# Reshaping a nanobody loop against a Parkinson disease 7 domain protein

Our target is Parkinson disease 7 domain-containing protein 1-like, from the bony vertebrates (Euteleostomi). The sequence may represent just one domain of it.

Target sequence: MTSKPTCLIVASAASAGVSARSFHQCFHLCSSVFNLQTATPGGKPIDFAGVDDSTARWVQEFSVKPYANPAKLESIDGARYQALLIPDCPGALNDLAHSGSLARILSHFISHQSEDLCFSDSSGFNP

The site combines an exposed strand with neighbouring helices and loops, and our binder is a nanobody.

Starting design: QVQLVESGGGLVQAGGSLRLSCAASGNIYNIDSMGWYRQTPGSQRELVATIDAEGGKLAGNTNYVDSVKGRFTISGDNAKNTVYLQMSSLKPEDTAVYYCNLKLKTPYHGVRISYWGQGTQVTVSS

Here is the predicted structure of the unmutated complex.
């Protein structure tokens, strides 16, 4: 009766993408303890920006994983997740800041899950 | 390693024209699209125009933000991995830093990789 808790990583679908370094840090924080899922607005592909020598191999390895196919953020039920991470997304003001779906997920984490973790990597996203 | 080099920006009077160029070099593989985005201080980067790859060439569908339709034209030179933005009938509200973008496909539909240029300033005086 042992189930690993699940972490949701939410990324912006805006054209500026998501920082590969920040996303890698989010992945590193949680991959050994949590099952991972990803989500974007509309389920659009995760668009890594700033890929360099230090992140390129990891991006390639990440791309083949089932959880690299993001769920539609609009379909997410926050109650199914024990952690929420939002990596640095330069364009988050275009979509995540105005997402009613993300606001509902965040409100659930604040109201109902005092022991669970909600982290946002700073970059001007401020729900 | 991929590099994008923009050129062609500058100061122009309202009603004038500019042509921006963006040359991509390095290990370029599985191009999904190239395009131009612009940004003013305090705002997020805005799509201006994109051109999709078809059969490995920058000759697919084009897309424009409504405010530039009929005034701007995006085109590609497949031999040079270069995209151009021909800007006509420029308005003061077109003033921004213009960034070139290259998106590469991975083997999996869930992930893309973006490269960005350093930007070129376009200033349209009234």
């Amino acid at each position: 009766m042992t189930s690993k808790p699940t972490c949701l990583i939410v990324a912006s679908a805006a054209s500026a993408g998501v920082s590969a370094r920040s996303f890698h840090q989010c992945f590193h924080l949680c991959s050994s303890v949590f099952n991972l899922q990803t989500a974007t607005p509309g389920g659009k592909p995760i668009d890594f920006a700033g890929v360099d020598d230090s992140t390129a191999r990891w991006v390639q390895e990440f791309s083949v994983k089932p959880y690299a196919n993001p769920a539609k953020l609009e379909s997410i039920d926050g109650a199914r997740y024990q952690a929420l991470l939002i990596p640095d997304c330069p364009g988050a003001l275009n979509d995540l800041a105005h997402s009613g779906s993300l606001a509902r997920i965040l409100s659930h984490f604040i109201s109902h899950q005092s022991e669970d973790l909600c982290f946002s990597d700073s970059s001007g996203f401020n729900p | 390693q991929v590099q994008l080099v923009e050129s062609g920006g500058g100061l122009v009077q309202a009603g004038g024209s500019l042509r921006l160029s963006c040359a991509a070099s390095g290990n370029i593989y599985n191009i999904d699209s190239m395009g131009w985005y612009r940004q003013t201080p305090g705002s997020q980067r805005e799509l201006v125009a994109t051109i999709d790859a078809e059969g490995g060439k920058l000759a697919g569908n084009t897309n424009y933000v409504d405010s530039v339709k009929g005034r701007f034209t995006i085109s590609g030179d497949n031999a040079k991995n270069t995209v151009y933005l021909q800007m006509s009938s420029l308005k003061p509200e077109d003033t921004a830093v213009y960034y070139c973008n290259l998106k590469l496909k991975t083997p999996y539909h869930g992930v893309r990789i973006s490269y960005w240029g350093q930007g070129t300033q376009v200033t349209v005086s009234s």

Numbering runs sequentially along each chain, without an antibody scheme. Every structure and outcome here comes from computation rather than experiment.

At the start, the binder's CDR3 loop lies along that strand, with Gly110, Arg112 and Ser114 making backbone hydrogen bonds to the target's Ile46 and Phe48. Binder Lys103 and Arg112 form salt bridges with target Asp47. Nearby, binder Val111 rests against target Phe48, Phe62 and Ser63, and binder Ile113 against target Val51 and Val59.

Each variant is made from, and compared with, the best design so far, which we call the incumbent.

## 1. S114V

Carrying S114V, the nanobody is predicted to bind more strongly than the starting design. Serine's side chain hydrogen bonds to target Asp47; valine packs against that residue instead and keeps the backbone bond to target Phe48. Valine favors extended strands, which may suit this pairing. Elsewhere, binder Tyr29 and Thr106 gain contacts, while binder Gln44 and Lys103 lose some. This variant becomes the incumbent.

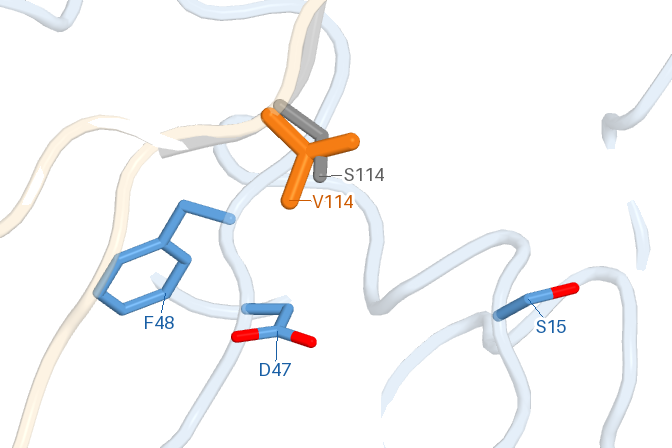
S114V beside target Ser15, Asp47 and Phe48, with the old side chain gray, the new one orange and target residues blue. In every panel, a dashed line is a polar contact in that particular model; a bond that most other predictions lack is treated as absent in the text.

## 2. Y108M and V114N

The variant with Y108M and V114N is set against the incumbent, and its predicted binding is far worse. Before the changes, Tyr108 touches target Val64 and Val114 pairs with the target strand. Afterwards, the binder cannot be placed reliably. Asparagine is a poorer strand former than valine, but we cannot separate the two changes. Both are dropped.

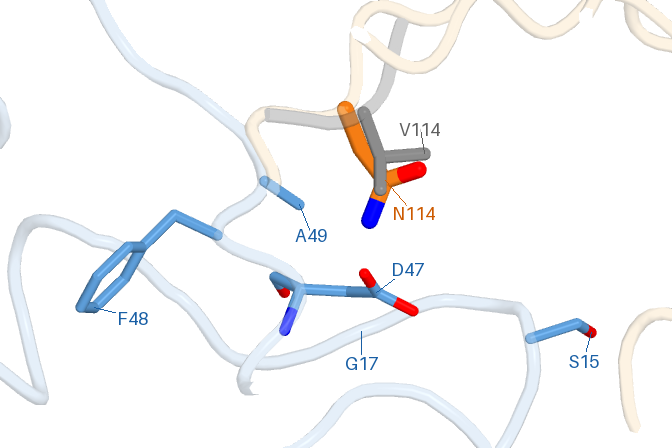
V114N with target Ser15, Asp47, Phe48 and Ala49.

## 3. P107R

P107R improves predicted binding. Proline only grazes target Gln60, and arginine only grazes target Val64, so the contacts do not explain the gain. Perhaps removing proline's ring frees the backbone to settle against the target helix. We carry Arg107 forward.

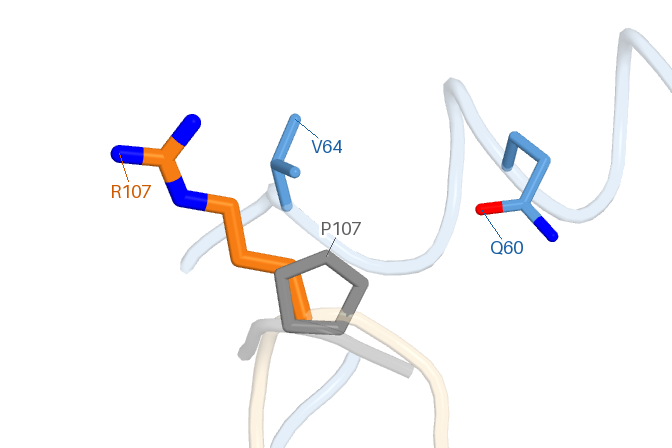
P107R with target Gln60 and Val64.

## 4. H109I and R112W

The computed consequence of H109I with R112W is greatly weakened binding. His109 hardly reaches target Pro45, whereas Arg112 packs against it, pairs with the strand and forms a salt bridge with target Asp47. The variant has no dependable bound structure. Trading that charge for a bulky ring is a plausible cause, though H109I may contribute. The incumbent stays.

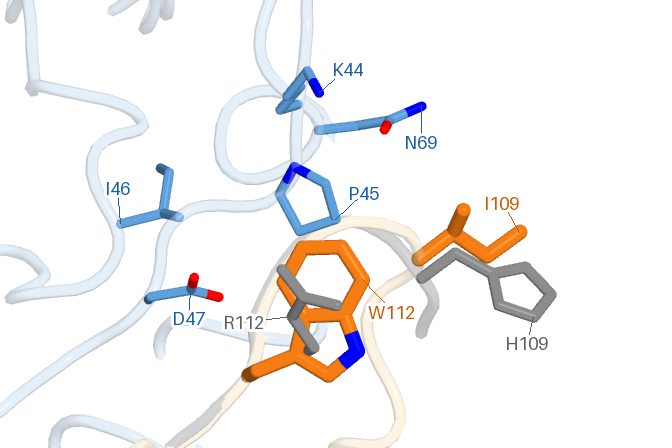
R112W and H109I laid onto the earlier design's pose, near target Pro45, Ile46, Asp47 and Asn69.

## 5. Y108G and G110S

With Y108G and G110S, we expect a stronger binder than the incumbent. Position 108 gives up tyrosine's packing against target Val64 and gains a backbone hydrogen bond to target Ser63. Ser110 keeps the backbone bond to target Ile46, and both packs against and hydrogen bonds to target Asn69.

The neighbours respond too: binder Thr106 now touches target Gln60 and hydrogen bonds to target Ser63, while the backbone of binder Arg107 bonds to that same glutamine. Glycine's flexibility may let the loop hug the helix, but the credit belongs to the pair. Both changes enter the incumbent.

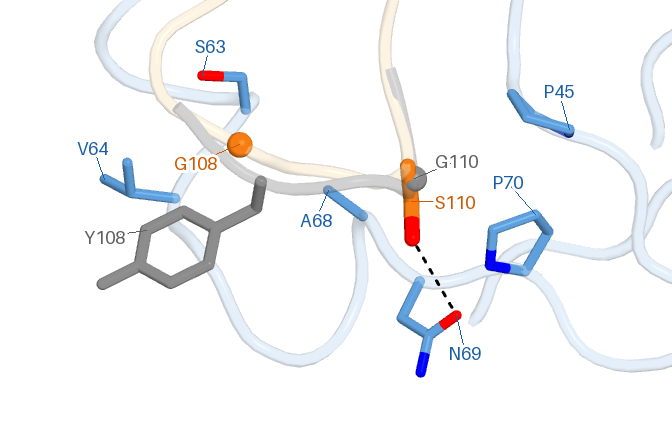
G110S and Y108G with target Ser63, Val64, Ala68 and Asn69.

## 6. V111A

When V111A is compared with the new incumbent, its modelled binding is about equivalent. Valine touches target Phe48, Phe62 and Ser63; the shorter alanine touches target Ile46 and Phe48. Binder Ser110 meanwhile trades its hydrogen bond to target Asn69 for contact with target Ala68. Valine's full bulk seems dispensable, but without a gain, the incumbent stands.

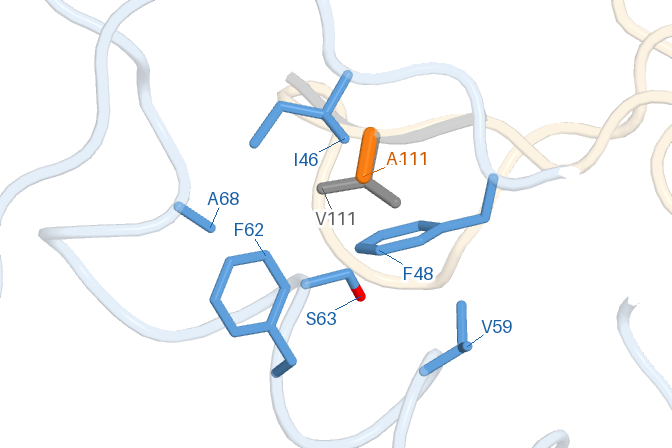
V111A among target Ile46, Phe48, Phe62 and Ser63.

## 7. R112D

R112D sharply weakens predicted binding. Arginine forms a salt bridge with target Asp47, and with aspartate in its place, no convincing complex emerges. This time position 112 changes alone, and the likely explanation is repulsion between neighbouring negative charges. We keep arginine.

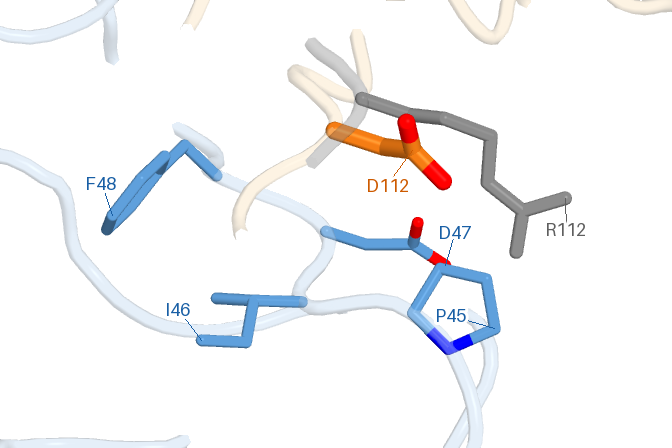
R112D laid onto the earlier design's pose, beside target Pro45, Ile46, Asp47 and Phe48.

## 8. V111S

The expected result of V111S is preserved binding. Serine still touches target Phe48 but lets go of target Phe62 and Ser63, and binder Thr106 and Arg107 lose some contacts with the helix. Even a small polar side chain appears acceptable beside these aromatic rings. The incumbent retains valine.

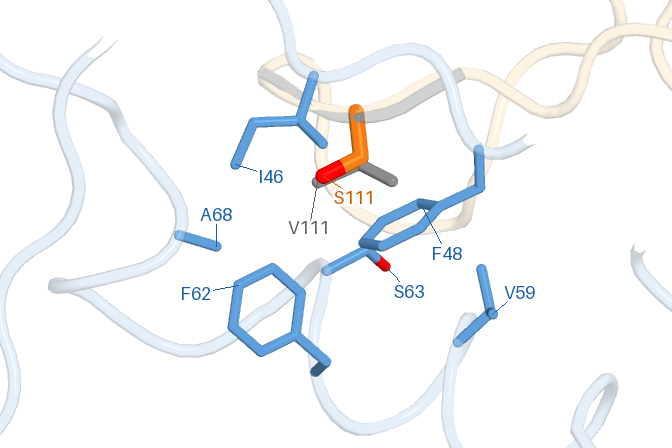
V111S with target Phe48, Phe62 and Ser63.

## 9. H109G

Carrying H109G, the nanobody is predicted to bind much as the incumbent does. Histidine merely brushes target Pro45, and glycine makes no lasting contact with the target. There seems to be little to lose by removing this side chain, and the change is not adopted.

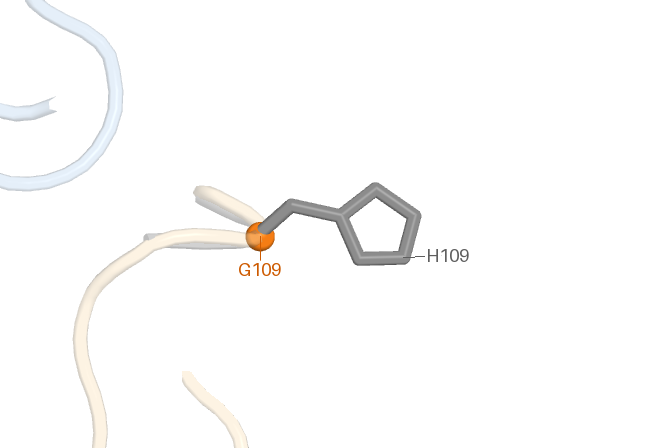
H109G, with no target residue close enough to be drawn.

## 10. Y115E

Next, Y115E is weighed against the incumbent, and its computed binding is about the same. Tyrosine and glutamate both make only glancing contact with target Val51. This position probably lies too far toward the margin for the swap from ring to acid to matter. Tyr115 stays.

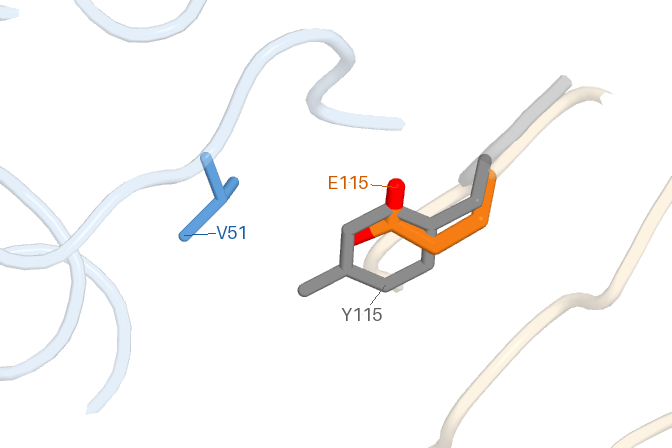
Y115E near target Val51.

## 11. K103H and R112N

Together, K103H and R112N weaken modelled binding. Both salt bridges to target Asp47 disappear: His103 scarcely reaches it, and Asn112 offers a neutral hydrogen bond. Position 112 also loses its packing against target Pro45, though its backbone pairing survives. Lost charge attraction is a reasonable reading, but we cannot divide the cost between the changes. Neither is kept.

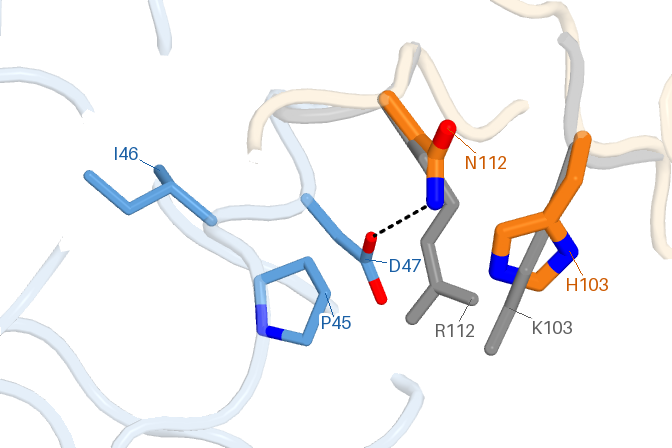
R112N and K103H with target Pro45, Ile46 and Asp47.

## 12. R112K

For R112K, the predicted consequence is essentially unchanged binding. Lysine keeps the backbone bonds to target Ile46 and Phe48, but lacks arginine's packing and its salt bridge to target Asp47. So that particular bridge appears dispensable; a positive charge nearby may be enough while binder Lys103 remains. The incumbent is unchanged.

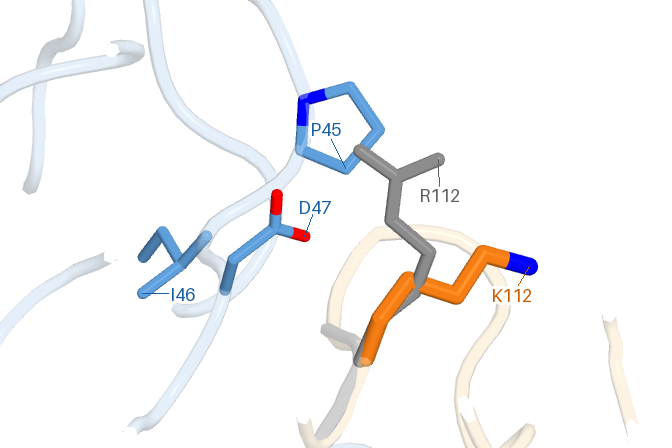
R112K beside target Pro45, Ile46 and Asp47.

## 13. I113E

With I113E, the binder is expected to be about as strong as the incumbent. Glutamate lies against target Val51 and Val59, just as isoleucine does. How can an acid suit two valines? Possibly its methylene groups do the packing while its charged tip reaches water. We continue with isoleucine.

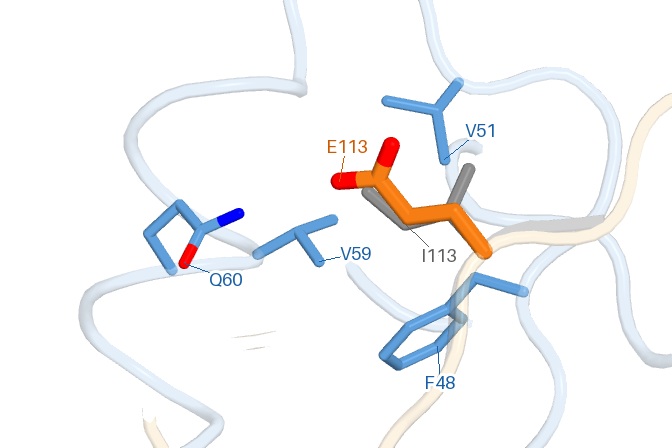
I113E with target Phe48, Val51, Val59 and Gln60.

## 14. V111N

Set against the incumbent, V111N comes out roughly level in predicted binding. Asparagine keeps contact with target Phe48 and Ser63, loses target Phe62, and adds a hydrogen bond to the backbone of target Ala68. Binder Thr106 and Arg112 give up some contacts, which may offset the new bond. Valine remains.

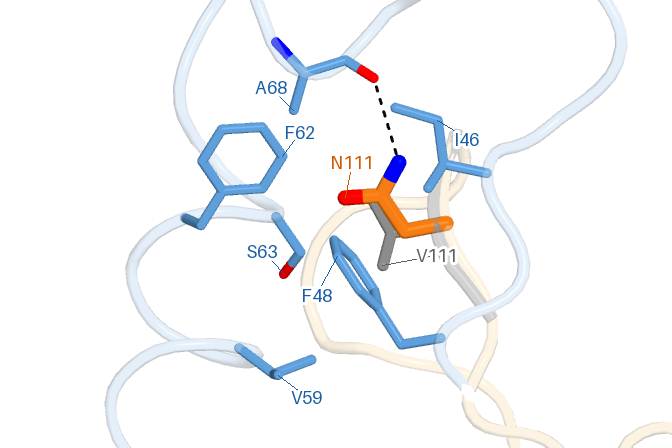
V111N among target Phe48, Phe62, Ser63 and Ala68.

## 15. R107Q and I113W

Combining R107Q with I113W greatly weakens computed binding. Gln107 holds on to target Gln60 but loses target Val64. Trp113 keeps isoleucine's contacts with target Val51 and Val59 and extends to Gln60. Elsewhere, binder Thr106 parts from target Gln60, and binder Val114 from target Ala49. The large ring may crowd the loop, although this pair alone cannot tell us. Both changes are discarded.

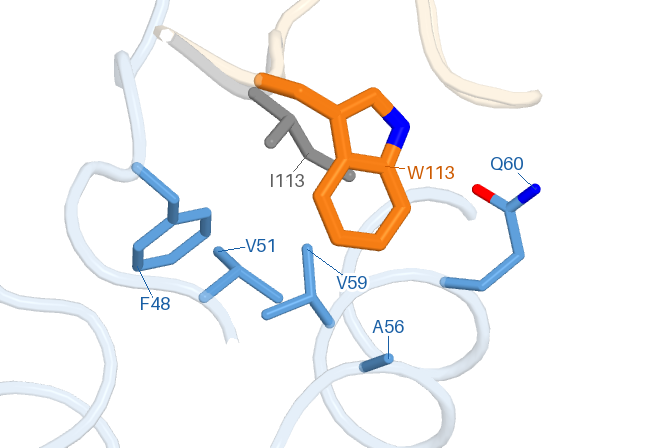
I113W with target Val51, Ala56, Val59 and Gln60.

## 16. S110Y and R112V

The modelled consequence of S110Y with R112V is much weaker binding. Tyr110 lies against target Ala68 and Asn69 but loses serine's hydrogen bond to the latter. Val112 touches target Asp47 with no charge to offer it, and binder Thr106 loses its bond to target Ser63. Backbone pairing persists at both changed positions, suggesting that it is not sufficient by itself. Either change could be responsible, and the incumbent stays.

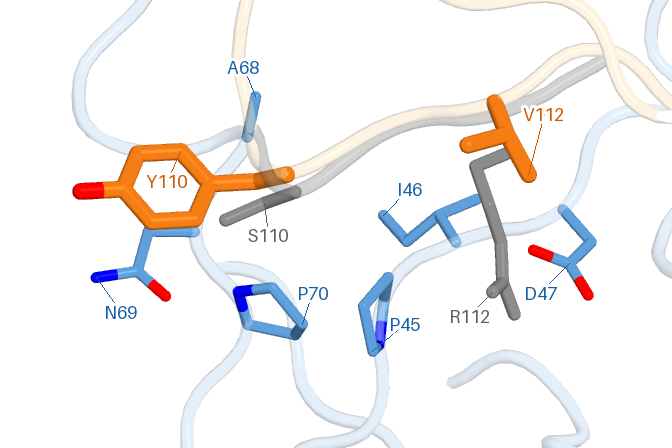
S110Y and R112V with target Ile46, Asp47, Ala68 and Asn69.

## 17. R107Q

Carrying R107Q alone, the nanobody is predicted to be about as good a binder as the incumbent. Glutamine keeps the backbone hydrogen bond to target Gln60 without arginine's packing against target Gln60 and Val64. That fits the idea that the earlier gain here comes from removing proline. It also points to tryptophan, alone or in combination, as the trouble in variant 15. Arg107 stays.

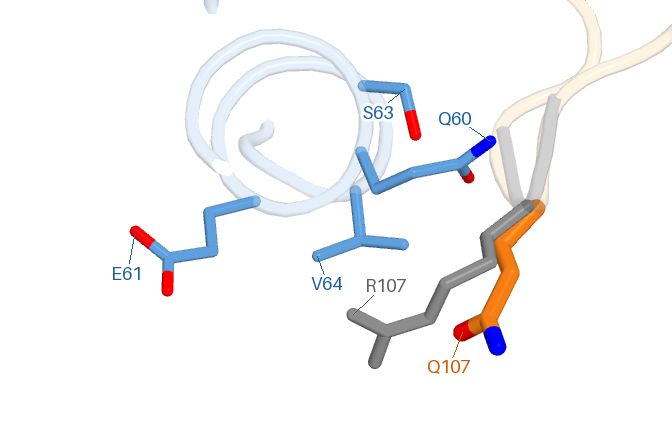
R107Q with target Gln60, Glu61, Ser63 and Val64.

## What this target wants from a binder

The best design overall is variant 5, carrying S114V, P107R, Y108G and G110S. Its predicted binding is far better than that of the starting design, and its interface is modelled with confidence.

Final design: QVQLVESGGGLVQAGGSLRLSCAASGNIYNIDSMGWYRQTPGSQRELVATIDAEGGKLAGNTNYVDSVKGRFTISGDNAKNTVYLQMSSLKPEDTAVYYCNLKLKTRGHSVRIVYWGQGTQVTVSS

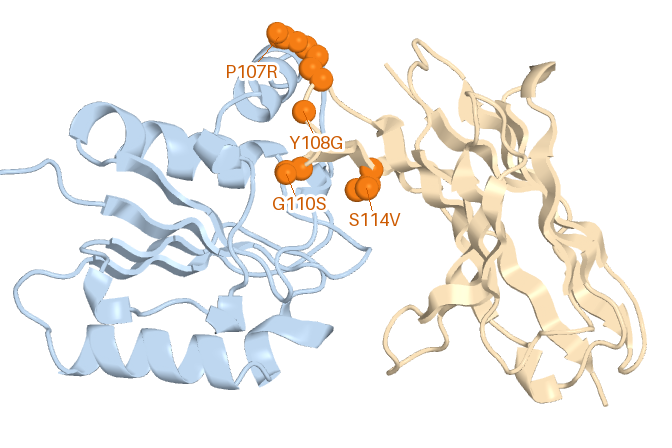
The whole final complex, with the target pale blue, the binder pale orange and side chains that differ from the start as orange spheres.

The predictions favor a CDR3 whose positions 110, 112 and 114 pair, backbone to backbone, with target Ile46 and Phe48, with strand-friendly valine at 114. They also favor positive charge near target Asp47, supplied by binder Lys103 and either arginine or lysine at 112.

Beside the target helix, they prefer arginine or glutamine to proline at binder position 107, and glycine at 108 together with serine at 110, which reaches target Asn69. Binder positions 111 and 113 cover hydrophobic surface but are forgiving: 111 accepts alanine, serine or asparagine, and 113 accepts glutamate. The changes tried at 109 and 115 matter little.

Above all, the predictions argue against an acid at binder position 112. From paired changes, and so less certainly, they also discourage neutral residues there, bulky aromatics at 110 or 113, and asparagine at 114.